The starting design was a nanobody of 117 residues, modelled against the strands and neighbouring loops of ApaG, a Co2+/Mg2+ efflux protein from Phycisphaerae.

Target sequence: METEGSHNVVVEATPRFAPEHSDPKQGRWIFIYRIRIENQSEGPVRVLVRHWEIVDADGDKNIIDDEGVVGCQPRLDPGETFEYESFCALPTEWGTMEGHYMAEDRYGQPMQVQIPRMHLHP

Starting binder: QWQLVESGGGLVQAGGSLRLSCTASGFSIRDANMGWYRQTAGNEREWVAFIGFSGTANYADSVKGRFTISRDNAKNTVYLQMNSLKPEDTAVYYCAANHFLRTRPSWGQGTPVTVSS

In silico complex, binder last:
Amino acid sequence: METEGSHNVVVEATPRFAPEHSDPKQGRWIFIYRIRIENQSEGPVRVLVRHWEIVDADGDKNIIDDEGVVGCQPRLDPGETFEYESFCALPTEWGTMEGHYMAEDRYGQPMQVQIPRMHLHP
Amino acid sequence: QWQLVESGGGLVQAGGSLRLSCTASGFSIRDANMGWYRQTAGNEREWVAFIGFSGTANYADSVKGRFTISRDNAKNTVYLQMNSLKPEDTAVYYCAANHFLRTRPSWGQGTPVTVSS
Repeated sequence: METEGSHNVVVEATPRFAPEHSDPKQGRWIFIYRIRIENQSEGPVRVLVRHWEIVDADGDKNIIDDEGVVGCQPRLDPGETFEYESFCALPTEWGTMEGHYMAEDRYGQPMQVQIPRMHLHP
Repeated sequence: QWQLVESGGGLVQAGGSLRLSCTASGFSIRDANMGWYRQTAGNEREWVAFIGFSGTANYADSVKGRFTISRDNAKNTVYLQMNSLKPEDTAVYYCAANHFLRTRPSWGQGTPVTVSS
């Protein structure tokens, strides 16, 4: 489990290797990760966009820019949490994921919320 | 070929209930995060509910306390129980699967729901 945050919004990221979904002979290593977002600030926060930078063992980088969190844009009141699971498919046995969310505060002002770097390995 | 087929939509009066079903073929939903989305004419598709691999459910604010998502991996089916329906719930409801073998979600063709006042 890795922890990071910005603007009193805390993100925990916990990866695991999923051998049951992987096929190394086909160059596919599946990692399932759980994200927990907690709003520790004094006002509501809405998560709008996520940005991931994924680097595999060959050093190849893949960028993901998705609307919201698994297709949703949760609004978190102070003290609220949002948890979800997702996955990363690597063409190599190991790699890293790191990135951020773009969010808005109560006034519609943009804020960047860091996501902790995940080290993906069997 | 992978398919998602929604059913259970229809016409219902405000305050009523409907249960939507989404059955997958060609793949197992145990390998996917599943969600329900809805769309009204002229608007972007809106997320409604999501259920993860482990059964953790999340809901849009507009439906919390009224809608329940569930999954039955043995029947390869995801459900959306919609209670206390309101006219603003009127939309075409879509099932989606985020399967680890695909880079984009798989979508059903949708089932229309109309809530009359």

Residues are numbered sequentially along each chain, not by an antibody scheme. The binder's CDR2 lay along the target strand running from Phe82 to Phe87. CDR1 and CDR3 converged near the target's helical His21, while framework residues Tyr37 and Trp47 met the target loop at Val70 and Cys72. All structures and outcomes described here were computed, and none was measured in an experiment.

In the first trial, S54D likely disfavored complex formation. Ser54 in CDR2 had hydrogen-bonded to target Glu85 through both side chain and backbone. The variant could not be placed reliably, so repulsion between neighbouring carboxylates is only a plausible explanation.

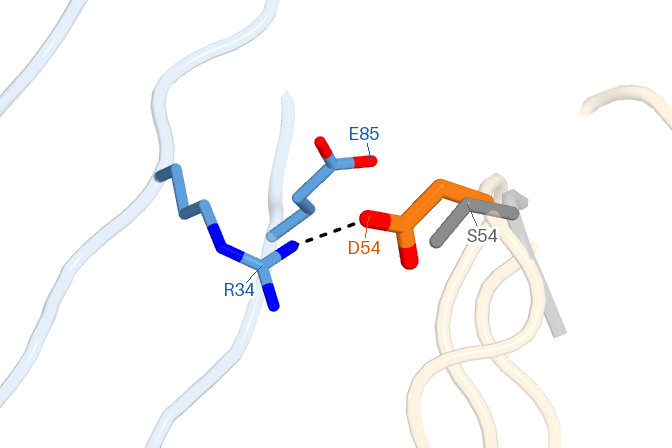
S54D beside target Arg34 and Glu85, with the old side chain gray, the new one orange and target residues blue. Each close-up shows one of several predicted models, with close polar atoms joined by dashes; the text counts only contacts that most of the models share.

F100V, set against the starting design, was predicted to bind more strongly and became the running best. In CDR3, Phe100 had touched target His21, Ile30 and Phe87. Valine kept Ile30 and Phe87 but released His21, which now met binder Phe53. The smaller side chain may have let its neighbour settle better, although binder Asn33 lost its hydrogen bond to the target's Glu85 backbone.

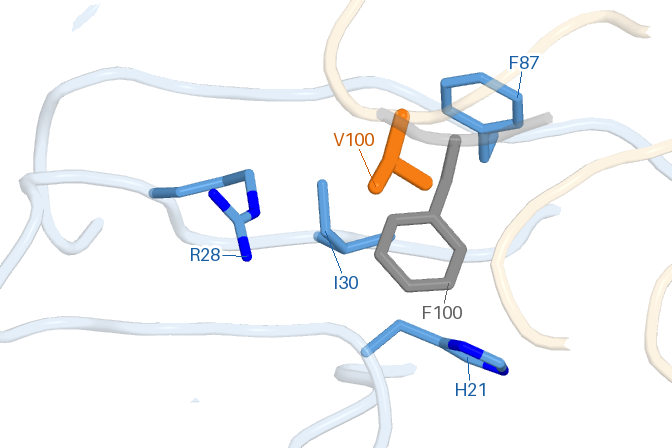
F100V among target His21, Arg28, Ile30 and Phe87.

One would expect the next variant, F53Y, to bind far more weakly than the running best. Phe53 in CDR2 had rested against target His21, Ile32 and Phe87. Tyrosine retained only Ile32 of these and leaned on target Glu85. New hydrogen bonds from binder positions 33, 53 and 54 did not compensate, which suggests that the added hydroxyl fitted this largely nonpolar patch poorly.

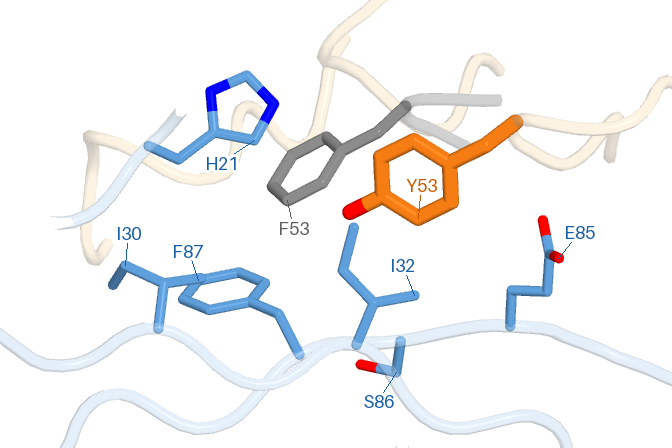
F53Y with target His21, Ile32, Glu85 and Phe87.

N98Y probably made little difference to binding and was not kept. Both side chains at this CDR3 position merely grazed target Phe87, so the larger ring apparently found no useful new surface.

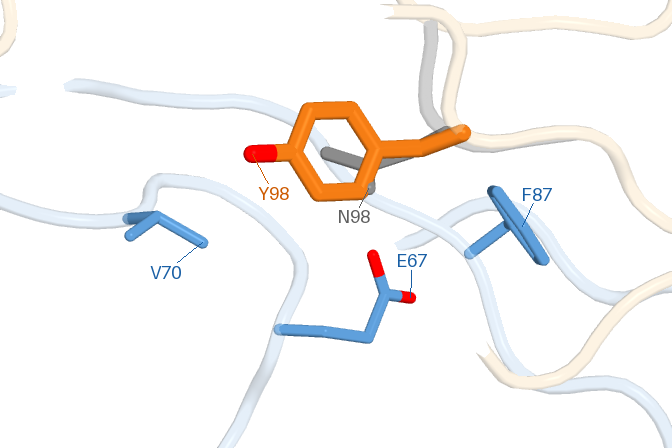
N98Y near target Glu67, Val70 and Phe87.

The N58D mutant was expected to bind less avidly than the running best. Asn58 in CDR2 had lain against target Phe82 and hydrogen-bonded to the backbone of Glu83. Aspartate traded these for a salt bridge with target Arg34, and binder Thr56 gained a hydrogen bond to target Glu85. The amide, which can donate a hydrogen bond where a carboxylate cannot, seemed worth more than the new charge pair.

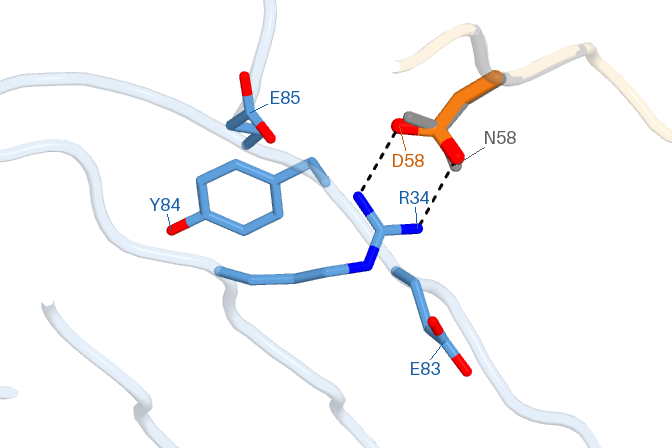
N58D with target Arg34, Glu83, Tyr84 and Glu85, the old binder superposed on the new pose.

Introducing G52L into CDR2 sharply decreased the predicted affinity. Glycine had only brushed target Glu85, whereas leucine pressed against it. A bulky hydrocarbon there may have crowded the strand or screened the carboxylate from water without offering it a polar partner.

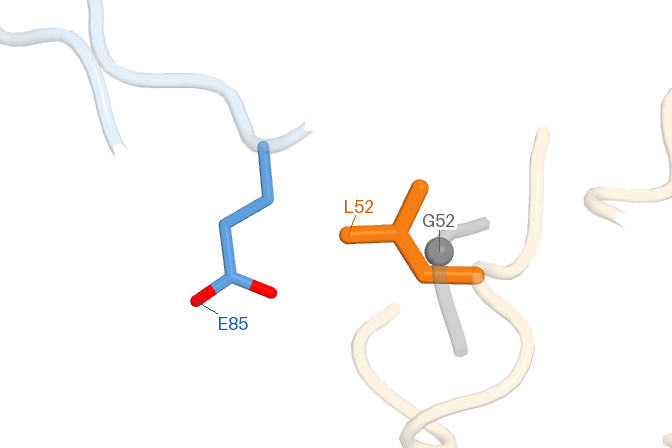
G52L beside target Glu85.

F53G likely left complex formation about as favorable as before. Removing the ring abolished its contacts with target His21, Ile32 and Phe87, and glycine made no lasting ones. The binder adopted a different pose, however, so the result did not show that the ring was dispensable in the original arrangement. Phe53 stayed.

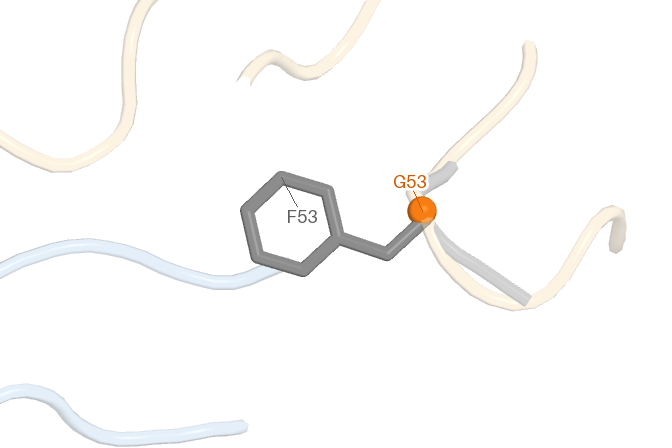
F53G, with the old binder superposed on the new pose and no target residue close enough to draw.

D31Y, compared with the running best, was modelled as a far weaker binder. Asp31 in CDR1 had hydrogen-bonded to target His21. Losing that compact polar partner may have mattered, but the variant gave no dependable structure in which to check.

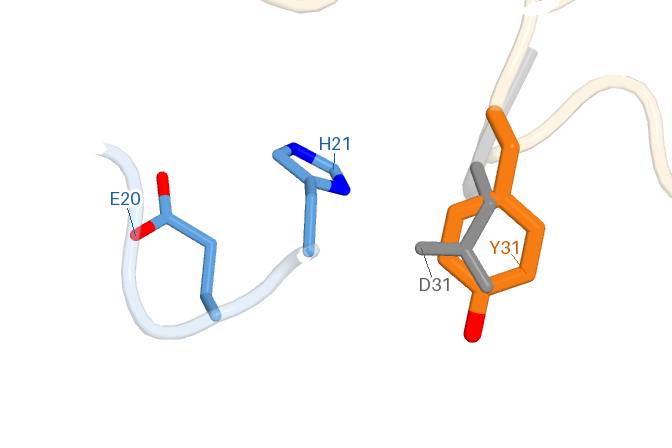
D31Y near target Glu20 and His21.

One would expect V100L to hold the target much less tightly than the running best. Leucine kept valine's contacts with target Ile30 and Phe87 but also reached His21, which binder Phe53 then lost, much as in the starting design. The extra length apparently outweighed gains elsewhere, including a restored hydrogen bond from binder Asn33 to the target backbone.

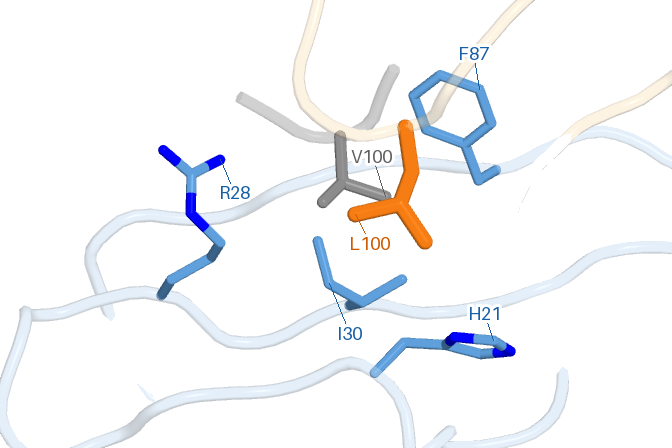
V100L among target His21, Arg28, Ile30 and Phe87.

V100Q probably impaired binding severely. No trustworthy pose emerged, so the new contacts were unknown. By inference, a longer, polar side chain was a poor substitute for valine against the target's hydrophobic Ile30 and Phe87.

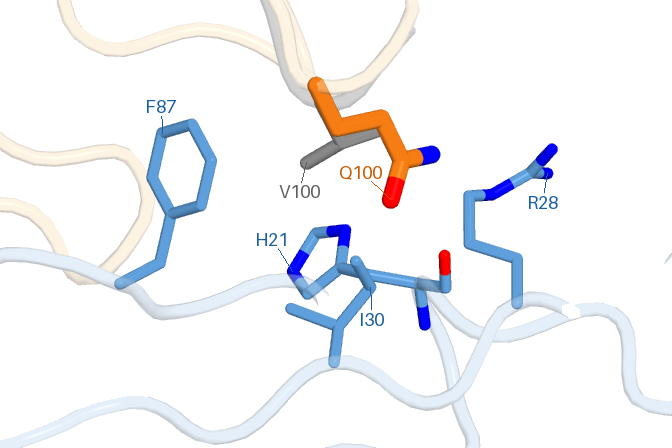
V100Q superposed on the earlier design's pose, with target His21, Arg28, Ile30 and Phe87.

The L101Y mutant was predicted to bind about as well as the running best. Like leucine, tyrosine at this CDR3 position lay against target Arg28, and it added a hydrogen bond to the His21 backbone. Binder Asn33 also bonded to the target's Glu85 backbone, and binder Lys64 formed a salt bridge with target Glu80. The contacts did not explain the lack of benefit, and leucine was retained.

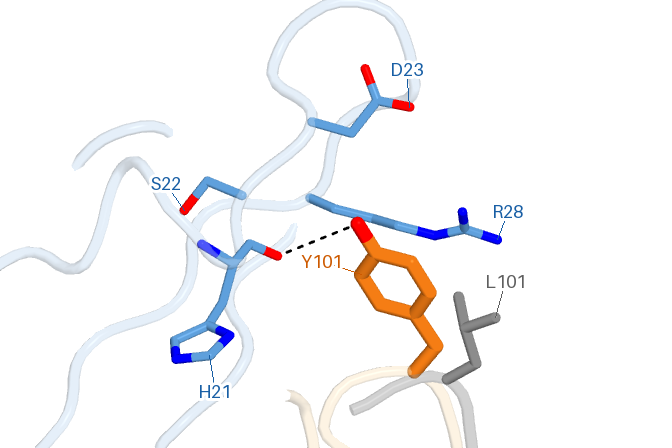
L101Y with target His21, Ser22, Asp23 and Arg28.

Introducing V100W greatly lowered the computed affinity. Tryptophan covered target Ile30 and Phe87, as valine had, and extended to His21. Phenylalanine and leucine had done the same, which pointed to a size limit at this position.

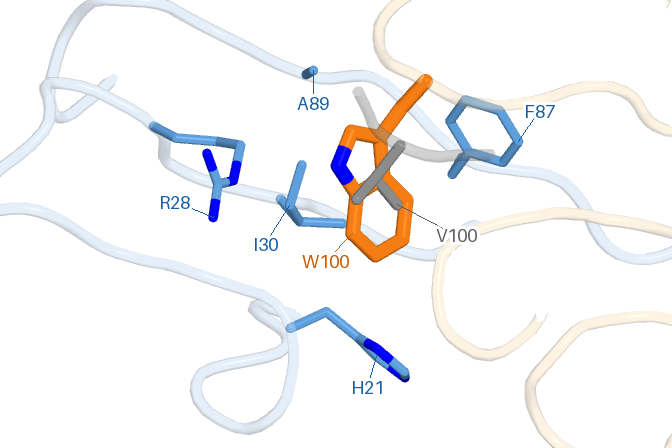
V100W among target His21, Arg28, Ile30, Phe87 and Ala89.

N33I likely favored complex formation, and it joined F100V in the running best. Asn33 in CDR1 had touched target Phe87, and isoleucine spanned both Ser86 and Phe87. Binder Phe50 gained contacts with target Phe82 and Tyr84, while the backbone of binder Phe53 hydrogen-bonded to target Glu85. Since the asparagine had already lost its own hydrogen bond, a nonpolar side chain presumably made a better neighbour for the target's aromatic ring.

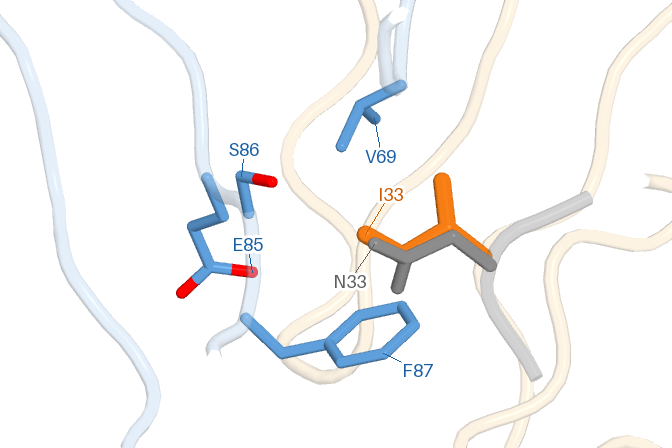
N33I with target Val69, Glu85, Ser86 and Phe87.

F53I probably weakened binding. Isoleucine preserved the contact with target His21 and the backbone hydrogen bond to Glu85, but no longer reached Ile32 or Phe87. Hydrophobicity alone seemed insufficient in this pose, where the broad phenyl ring had bridged the target's helix and strands.

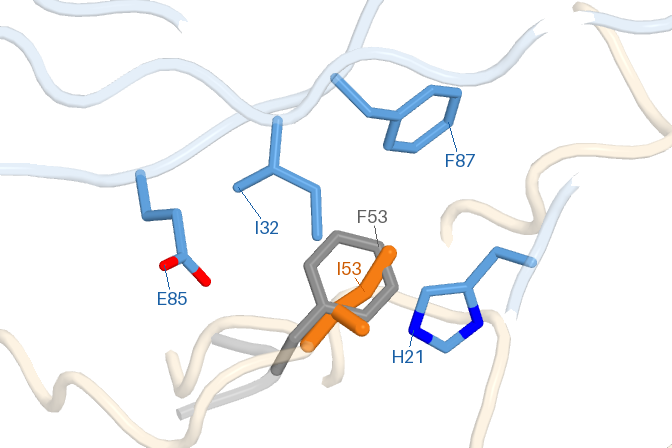
F53I with target His21, Ile32, Glu85 and Phe87.

T56L, set against the running best, gave stronger predicted binding and was carried forward. Thr56 in CDR2 had made no persistent contact, whereas leucine lay along target Glu83, Tyr84 and Glu85. Even an acidic strand offers methylene groups and backbone to rest on, and leucine was apparently long enough to use them.

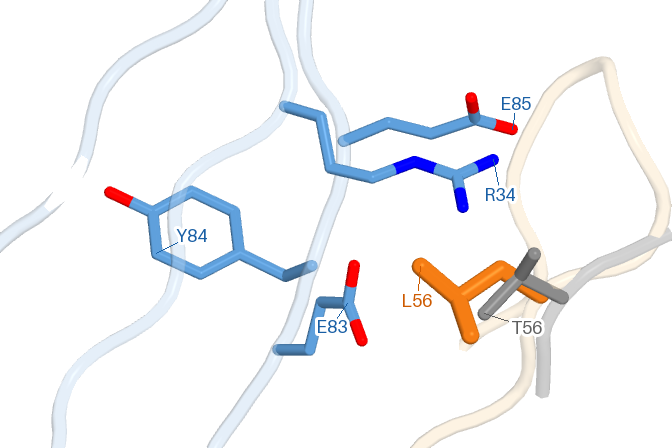
T56L beside target Arg34, Glu83, Tyr84 and Glu85.

One would expect the D31F variant to bind more weakly than this running best. Phenylalanine still touched target His21 but could not reproduce aspartate's hydrogen bond. Together with the tyrosine result, this suggested that the histidine was better served from this side by a small polar group than by a ring.

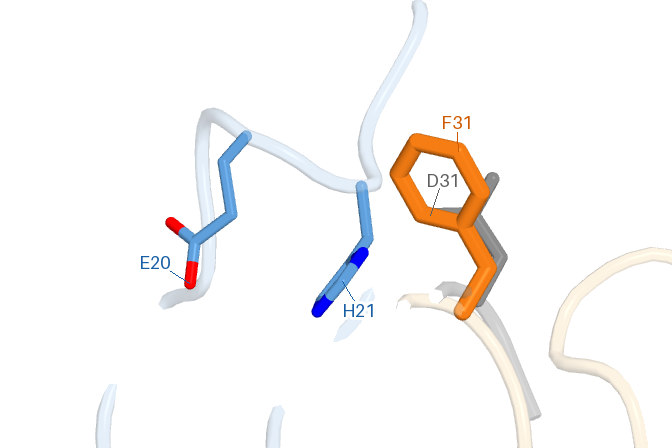
D31F near target Glu20 and His21.

The V100L mutant, now made alongside Ile33 and Leu56, was expected to bind less avidly than the running best. Leucine again added target His21 to its contacts with Ile30 and Phe87, and binder Phe53 again lost that histidine. The preference for valine thus survived the swaps elsewhere.

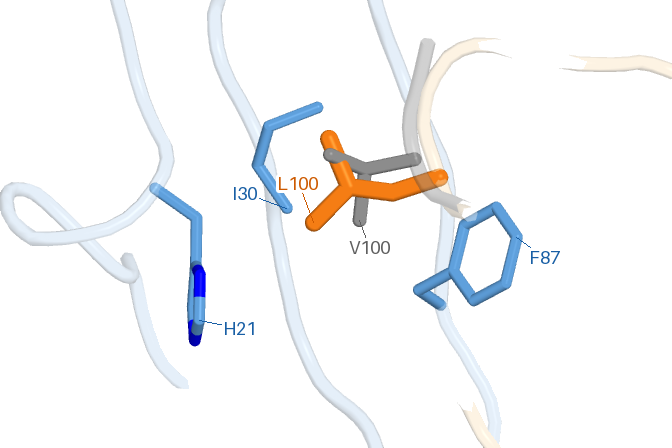
V100L with target His21, Ile30 and Phe87.

The best design overall carried F100V, N33I and T56L. It ranked far above the start in predicted binding, and its interface was modelled with confidence.

Final binder: QWQLVESGGGLVQAGGSLRLSCTASGFSIRDAIMGWYRQTAGNEREWVAFIGFSGLANYADSVKGRFTISRDNAKNTVYLQMNSLKPEDTAVYYCAANHVLRTRPSWGQGTPVTVSS

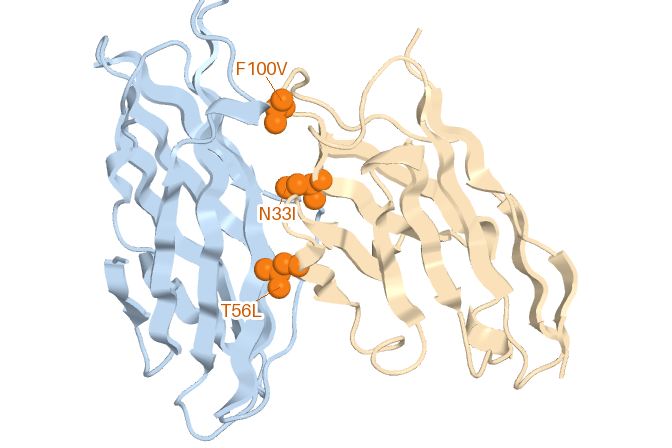
The final complex, with the target pale blue, the binder pale orange and the side chains changed by F100V, N33I and T56L as orange spheres.

The predictions favor a binder that covers the target's nonpolar patch of Ile30, Ile32 and Phe87 with closely sized side chains: isoleucine at 33, an unsubstituted phenyl ring at 53 and compact valine at 100. Along the target strand from Phe82 to Glu85, they favor glycine at 52, leucine at 56 and neutral hydrogen-bonding groups, serine at 54 and asparagine at 58. Binder Asp31 supplies a polar partner for target His21. Binder Tyr37, Trp47 and Phe50 hold the target loop from Val70 to Cys72, though they were never varied, and tyrosine at 98 or 101 offers no evident gain. The changes to avoid, on these predictions, are carboxylates at 54 and 58, bulk at 52, aromatic rings at 31, tyrosine or isoleucine at 53, and larger or polar side chains at 100, even when they add contacts.